# Nanobody variants against an integrase SAM-like N-terminal domain

The starting design is a 123-residue nanobody that rests all three CDR loops on a largely helical face of its target, an integrase SAM-like N-terminal domain-containing protein from Bacillaceae. Every structure and every effect on binding described here comes from computation, with no experimental measurement.

Target sequence: MLLKFAYQEFLEDRKFRNTTEVNIQNYKVLLGGSIDYCHDNDILNVEEVKSIHMKSYLRYSKGKGNSANTINTKLQCIRAFTWDKSS

Starting design: QVQLVETGGGLVQPGGSLRLSCTASGFTFRNYYDYWVRQAPGKGLEWLSEISRGGYLLSYADSVKGRFTISRDNAKNTLYLQMNSLQPDDTAVYFCAKLFYDDDRPGLLLHYWGQGTQVTVSS

Predicted complex (target, then binder):
Amino acid sequence: MLLKFAYQEFLEDRKFRNTTEVNIQNYKVLLGGSIDYCHDNDILNVEEVKSIHMKSYLRYSKGKGNSANTINTKLQCIRAFTWDKSS
Amino acid sequence: QVQLVETGGGLVQPGGSLRLSCTASGFTFRNYYDYWVRQAPGKGLEWLSEISRGGYLLSYADSVKGRFTISRDNAKNTLYLQMNSLQPDDTAVYFCAKLFYDDDRPGLLLHYWGQGTQVTVSS
């Protein structure tokens, strides 16, 4: 499954669960960066994503000046996204 | 600190094409999505298209799908909207916008807008 398709399904699931538009925009921002990062590293499919890739993205984000709070929030969004696809 | 300038608007005949540009100054890692919106005379804002900073996550409003193409050039810090098959109903002020996440206040999103560029489609 392409990451962009899994991302779209995740957002639609959150909209169906009556999540606010502000929360949807937060998911787009926090999760979207990780998907762009995967694409920049030739990881296009959900099945190719490993924990080391997500750790690499979070380390990259910290090196670019993201705060500890932002890193923790990115991790929470990534966990929510990956848990859904493992179900 | 983030400033957005739209260019490329103008007068065009029905069926014509225009390419809008939005050049940003002030760049941060926190900007994840760019948008094009428009406002027709006497109407509210209409969201047209969005693109992620990496360019891999795209969407379009049904009203422009197949006619408009969003793209970006990160080296030039520029967002584009290619508009084809323009019709009189496309007459509007077109704005670019950038969506940012605030590091200091988790859950707060910051929107930056350009001043807009006029597009007029008329015979």

Residues are numbered sequentially along each chain, without an antibody scheme. In the binder's CDR2, Glu50 forms a salt bridge with target Lys28, Ser52 and Gly54 hydrogen-bond to target Asp36, and Leu57 lies against target Lys4, Tyr7, Gly32 and Ile35. CDR1 touches the target around Lys28, Val29 and Lys64, while CDR3 reaches from target Gln25 and Asn26 across to Ser67 and Thr70. This design is the current lead at the outset.

## Phe29→Gly/Gly55→Tyr

Binder Phe29 in CDR1 rests against target Lys64, and Gly55 in CDR2 grazes target Asp36. Against the current lead, this variant is at a predicted disadvantage in binding and is dropped. It cannot be placed reliably on the target, and the effects of the two edits cannot be separated.

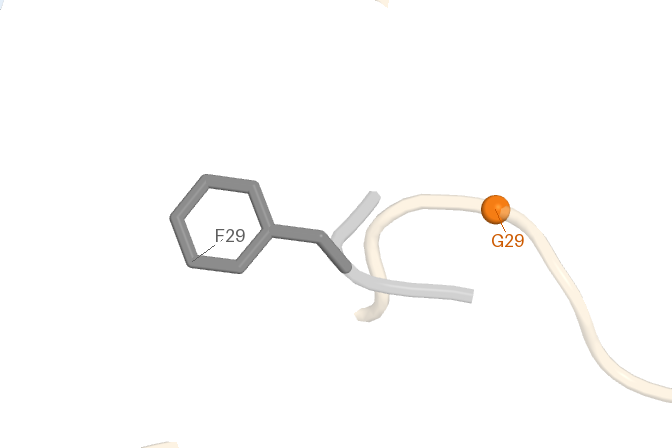
Phe29→Gly, with the old binder overlaid on the new pose; close-ups show old side chains in gray, new ones in orange and any target residues in blue. Dashes in these pictures mark polar contacts in a single prediction; only those that persist from model to model count as bonds in the text.

## Gly54→Arg/Tyr56→His

In CDR2, the Gly54 backbone hydrogen-bonds to target Asp36, and Tyr56 lies against target Asp36 and His39. With these edits, predicted binding gets worse, and the lead stands. The new contacts are uncertain. Arginine may disturb a backbone shape that glycine adopts easily, although this variant does not isolate it.

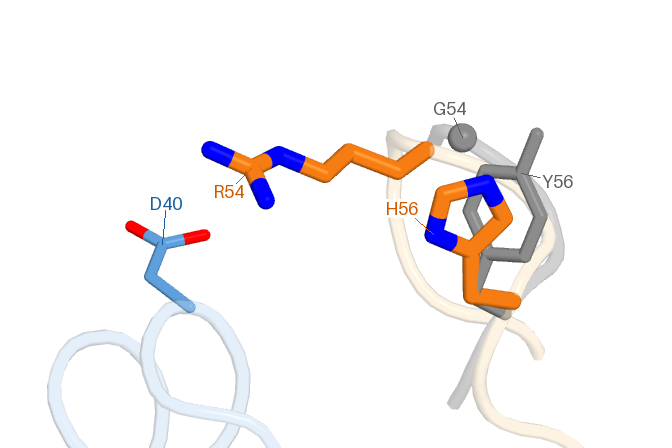
Gly54→Arg/Tyr56→His near target Asp40, with the old binder overlaid on the new pose.

## Leu99→Ser

Leu99 in CDR3 makes a hydrophobic contact with target Val29. Serine seems to hurt modelled binding and is not kept. No dependable pose emerges, but a small polar side chain probably leaves uncovered the surface that leucine shields.

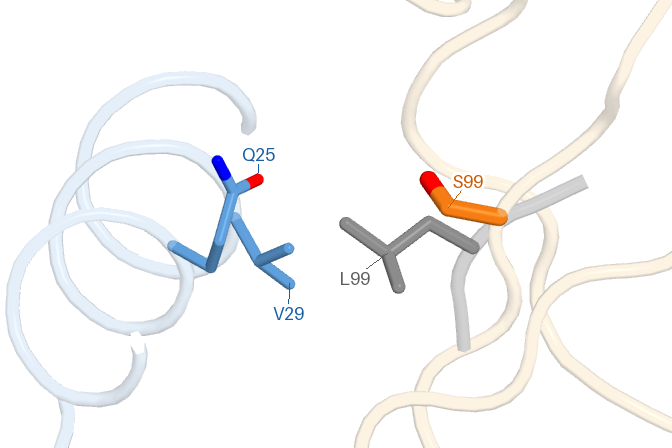
Leu99→Ser with target Gln25 and Val29.

## Tyr56→Asn

This edit removes the CDR2 ring that meets target Asp36 and His39. The prediction is an impairment, so the lead is unchanged. The variant's placement is unresolved; asparagine can form hydrogen bonds but plausibly offers too little surface to replace a ring.

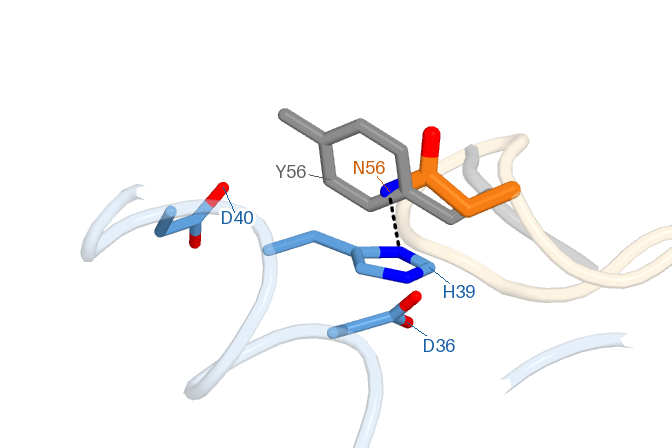
Tyr56→Asn with target Asp36, His39 and Asp40.

## Gly107→Asn/Leu109→Gln

In CDR3, the Gly107 backbone hydrogen-bonds to target Asn26, and Leu109 leans on target Gln25 and Asn26. With both edits made, the nanobody is expected to bind worse, and neither is retained. Its position is poorly defined. Reduced loop flexibility or lost nonpolar contact could each contribute.

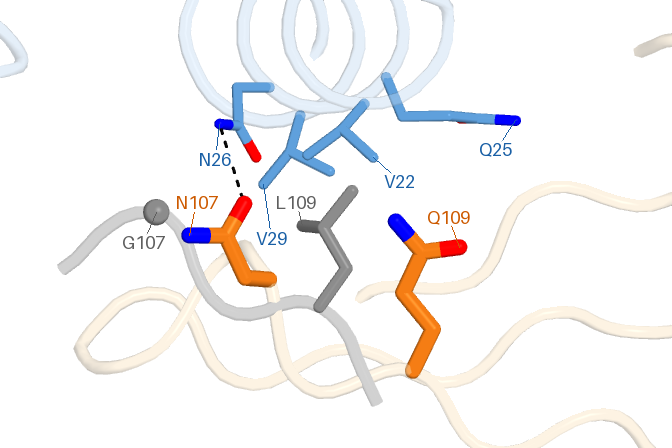
Gly107→Asn/Leu109→Gln with target Val22, Gln25, Asn26 and Val29.

## Arg53→Ala

Arg53 in CDR2 has only marginal contact with target Asp36. Here the predicted advantage goes to the variant, which becomes the current lead.

Alanine is just as peripheral to Asp36, but CDR1 contacts shift. Binder Asn31 now touches target Leu30 and hydrogen-bonds to target Asn66 and Lys74. Meanwhile, binder Phe29 leaves target Lys64, and binder Tyr32 leaves target Val29 and Gly33. Removing a long side chain that forms no salt bridge with the target may let the nanobody settle differently.

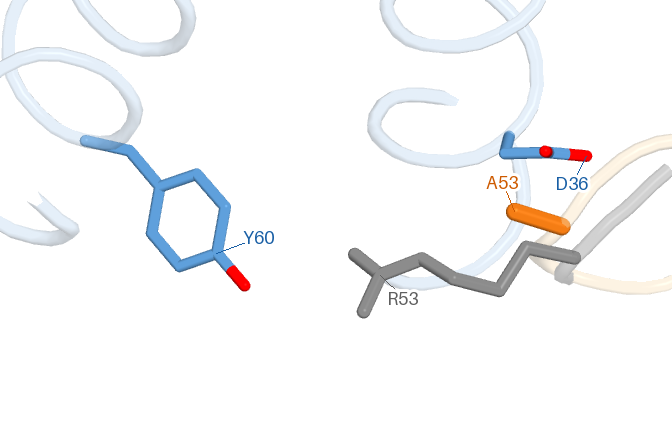
Arg53→Ala with target Asp36 and Tyr60.

## Leu57→Ser

Leu57 in CDR2 nestles among target Lys4, Tyr7, Gly32 and Ile35. With serine, computed binding gets much worse, so leucine stays. The model finds no trustworthy arrangement, and serine is probably too small and polar for this largely nonpolar patch.

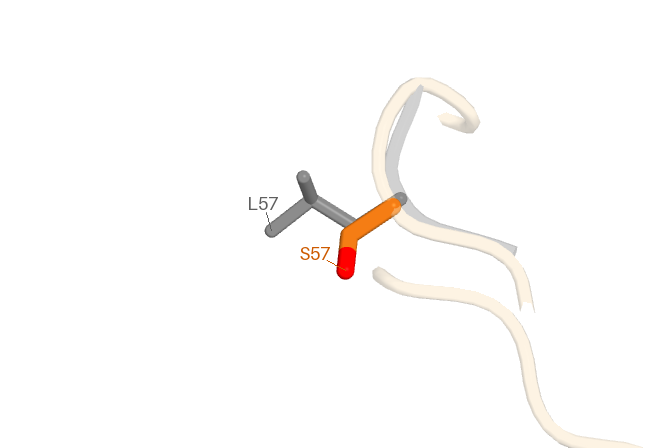
Leu57→Ser, with the old binder overlaid on the new pose.

## Ser52→Gly/Leu57→Asn

Binder Ser52 hydrogen-bonds to target Asp36, while Leu57 covers the patch around target Tyr7 and Ile35. The pair seems to hurt predicted binding severely and is discarded. The new contacts cannot be assigned. A polar residue at 57 may again be responsible, but losing the serine hydroxyl could also matter.

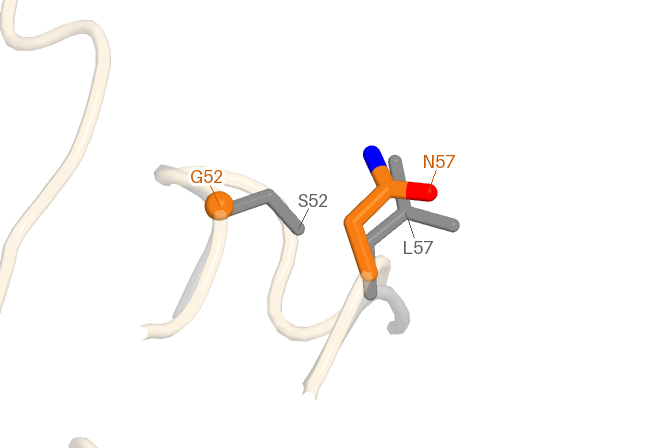
Ser52→Gly/Leu57→Asn, with the old binder overlaid on the new pose.

## Leu108→Arg/His111→Phe

In CDR3, Leu108 has no consistent contact with the target, and His111 only brushes target Gln25. A large impairment is predicted, and the lead holds. The variant lacks a reliable pose, and the original contacts do not explain the loss. An effect on loop shape is one possibility.

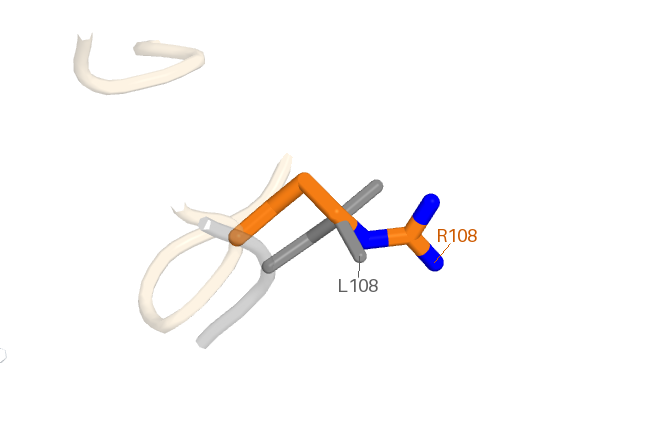
Leu108→Arg in close-up.

## Tyr56→His/Leu58→Thr

In the current lead, CDR2 Tyr56 lies against target Lys4, Ile35 and His39, and its backbone hydrogen-bonds to target Asp36. Binder Leu58 skims target Gln8. With these edits, the nanobody is expected to bind better, and both join Ala53 in the current lead.

His56 keeps the backbone bond, rests against target Asp36 and His39, and adds a hydrogen bond to target Asp40. Thr58 remains peripheral, and binder Phe29 regains target Lys64. A compact polar ring plausibly suits this acidic stretch of helix, but the gain belongs to the pair.

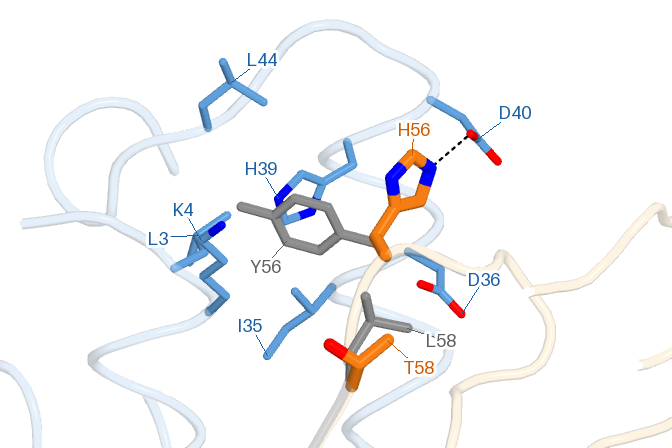
Tyr56→His/Leu58→Thr with target residues including Lys4, Ile35, Asp36, His39 and Asp40.

## Gly55→Pro

Binder Gly55 lightly contacts target Asp36 and sits between two residues whose backbones bond to it. The current lead has a large predicted advantage over this variant and is retained.

Pro55 likewise only grazes Asp36, but distant contacts disappear: binder Phe29 with target Lys64, binder Leu109 with target Asn26, and the backbone hydrogen bond from binder Asp103 to target Ser67. Proline's restricted backbone may reshape CDR2 and shift the whole nanobody.

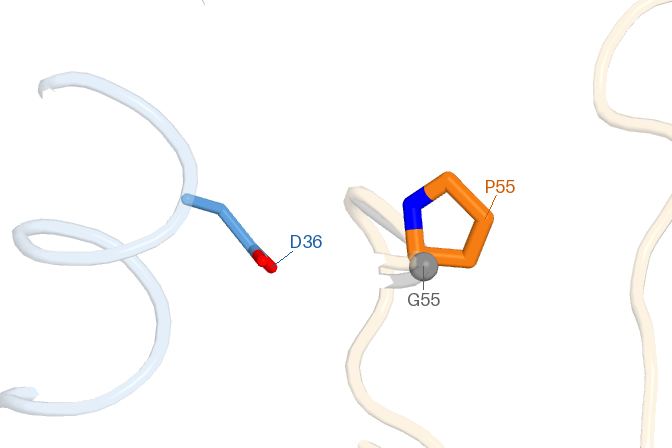
Gly55→Pro with target Asp36.

## Asn31→Met/Phe100→Val

Asn31 in CDR1 touches target Leu30 and hydrogen-bonds to target Asn66 and Lys74, whereas Phe100 in CDR3 makes no lasting target contact. Predicted binding gets better with this pair, and the variant becomes the current lead.

Met31 gives up the hydrogen bonds and lies against target Leu30, Asn66, Thr70 and Lys74. A flexible nonpolar chain may fit that surface better than a short amide. Val100 also lacks a steady target contact, but an indirect contribution cannot be excluded.

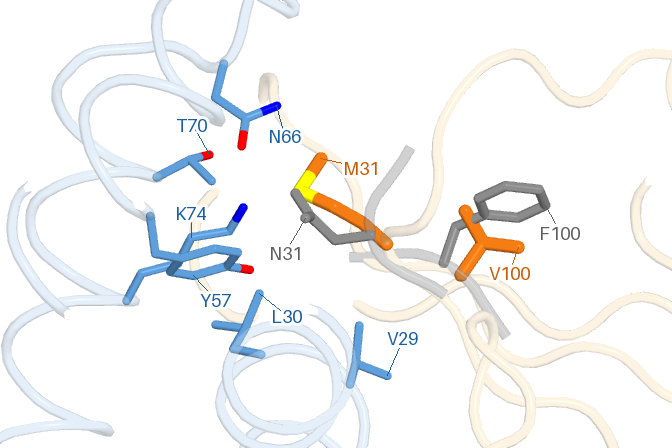
Asn31→Met/Phe100→Val with target residues including Leu30, Asn66, Thr70 and Lys74.

## Ala53→Tyr

Binder Ala53 sits at the fringe of target Asp36. Tyrosine seems to hurt computed binding and is not adopted. It is equally marginal to Asp36, so the contacts offer no explanation. Since alanine outranks both arginine and tyrosine, bulk may be unfavorable here.

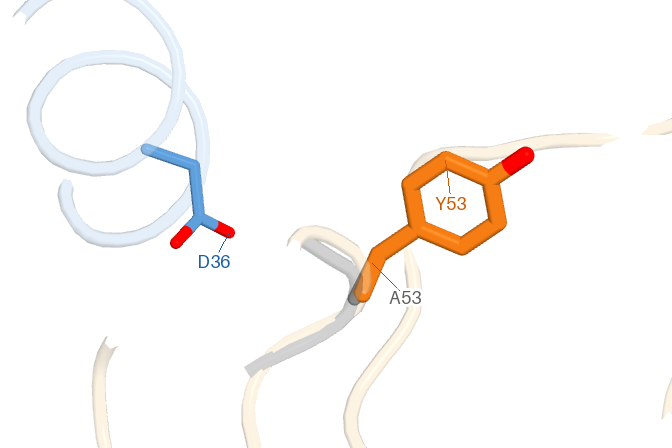
Ala53→Tyr with target Asp36.

## Leu57→Tyr

Binder Leu57 still contacts target Lys4, Tyr7, Gly32 and Ile35. The predicted result is a large impairment, and leucine remains. Tyr57 meets target Tyr7, Gln8 and Leu11 instead, and binder Tyr101 loses its contact with target Asn26. The ring appears too large for the space leucine occupies.

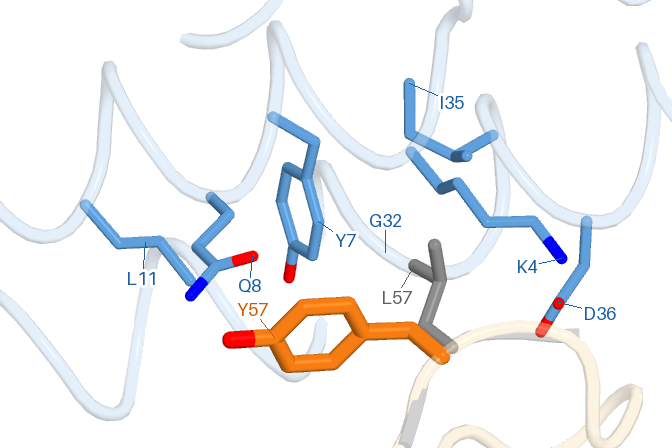
Leu57→Tyr with target residues including Lys4, Tyr7, Gln8, Leu11, Gly32 and Ile35.

## His56→Tyr/Leu57→Gln

Binder His56 engages target Asp36, His39 and Asp40, next to Leu57 on its nonpolar patch. With both replaced, the nanobody is expected to bind far worse, so the lead stands.

Tyr56 contacts the same target residues and also hydrogen-bonds to Asp40, but lacks the backbone bond to Asp36. Gln57 retains target Lys4 and Tyr7 and hydrogen-bonds to target Gln8, while losing Gly32 and Ile35. That loss echoes Leu57→Tyr and suggests that a new hydrogen bond does not replace the nonpolar fit, although either edit may contribute.

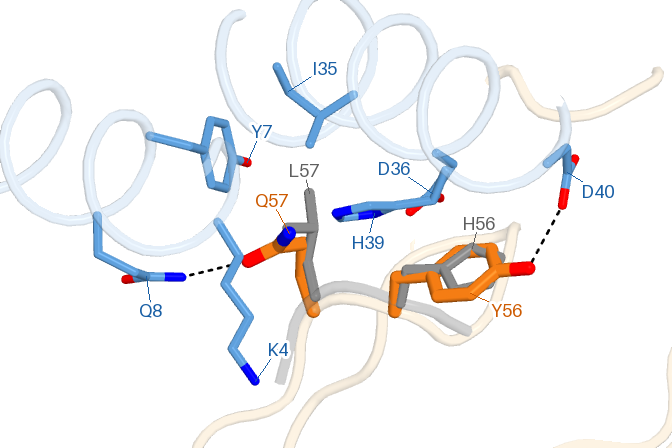
His56→Tyr/Leu57→Gln with target Lys4, Tyr7, Gln8, Ile35, Asp36, His39 and Asp40.

## His56→Val/Leu99→Glu

Binder His56 hydrogen-bonds to target Asp36 and Asp40, and Leu99 in CDR3 now rests against target Gln25. The computed comparison strongly favors the current lead, which is kept. The variant's pose is uncertain. Valine cannot form a side-chain hydrogen bond, and glutamate may bury an unpaired charge; either could be costly.

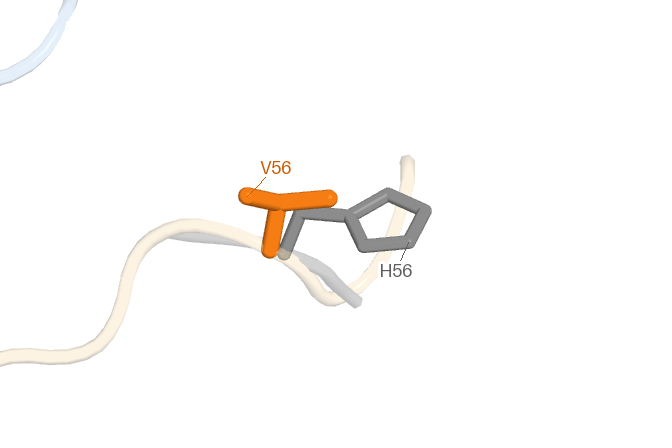
His56→Val, with the old binder overlaid on the new pose.

## Ser52→Asp

Ser52 in CDR2 hydrogen-bonds to target Asp36. With aspartate, predicted binding gets much worse, and serine stays. No reliable placement is obtained, but replacing a hydrogen-bond donor with a negative charge beside Asp36 probably causes repulsion.

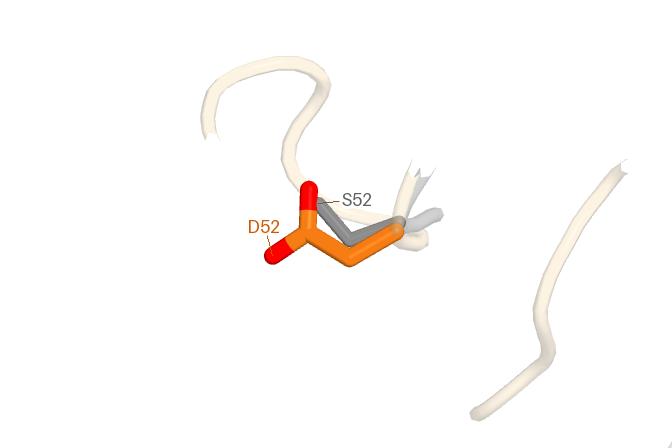
Ser52→Asp, with the old binder overlaid on the new pose.

## Asn31→Met/Arg53→Ala/Tyr56→His/Leu58→Thr/Phe100→Val

The best design overall carries these accumulated edits. Its predicted binding is far better than that of the start, and its modelled interface is of moderate confidence.

Final design: QVQLVETGGGLVQPGGSLRLSCTASGFTFRMYYDYWVRQAPGKGLEWLSEISAGGHLTSYADSVKGRFTISRDNAKNTLYLQMNSLQPDDTAVYFCAKLVYDDDRPGLLLHYWGQGTQVTVSS

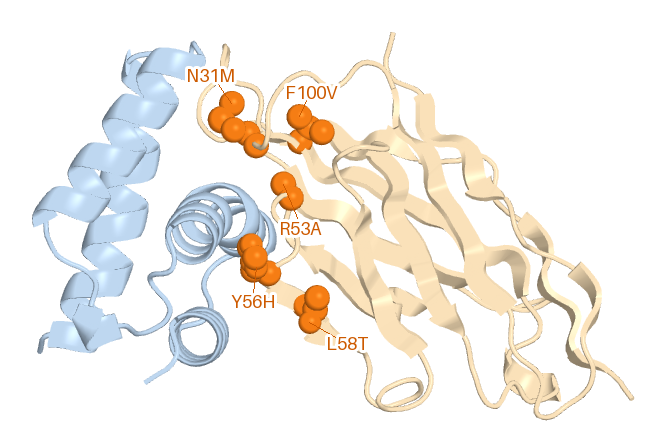
The final complex, with the target in pale blue, the binder in pale orange and side chains that differ from the start as orange spheres.

## What the target asks of a binder

The predictions favor a CDR2 that combines a close nonpolar fit with hydrogen bonds to an acidic helix. At binder position 57, leucine suits the patch formed by target Lys4, Tyr7, Gly32 and Ile35, and every variant replacing it fares far worse. Target Asp36 accepts bonds from binder Ser52 and the backbones of Gly54 and His56. A ring appears useful at binder position 56, and small residues are preferred at 53 and 55.

Elsewhere in the best model, binder Glu50 pairs with target Lys28, and binder Tyr33, Tyr101 and Asp103 engage the target around Val29, Leu30, Ser67 and Thr70, although these binder positions go untested. Nonpolar side chains appear to suit binder positions 31, beside target Leu30 and Lys74, and 99 and 109, beside target Gln25. The evidence for Met31, His56 and Leu109 comes only from paired edits.

The predictions argue against negative charge at binder position 52, bulk at 53, proline at 55, polar or oversized residues at 57, and polar residues at 99. They also favor caution with CDR3 residues that scarcely meet the target, since these may support the loop that does.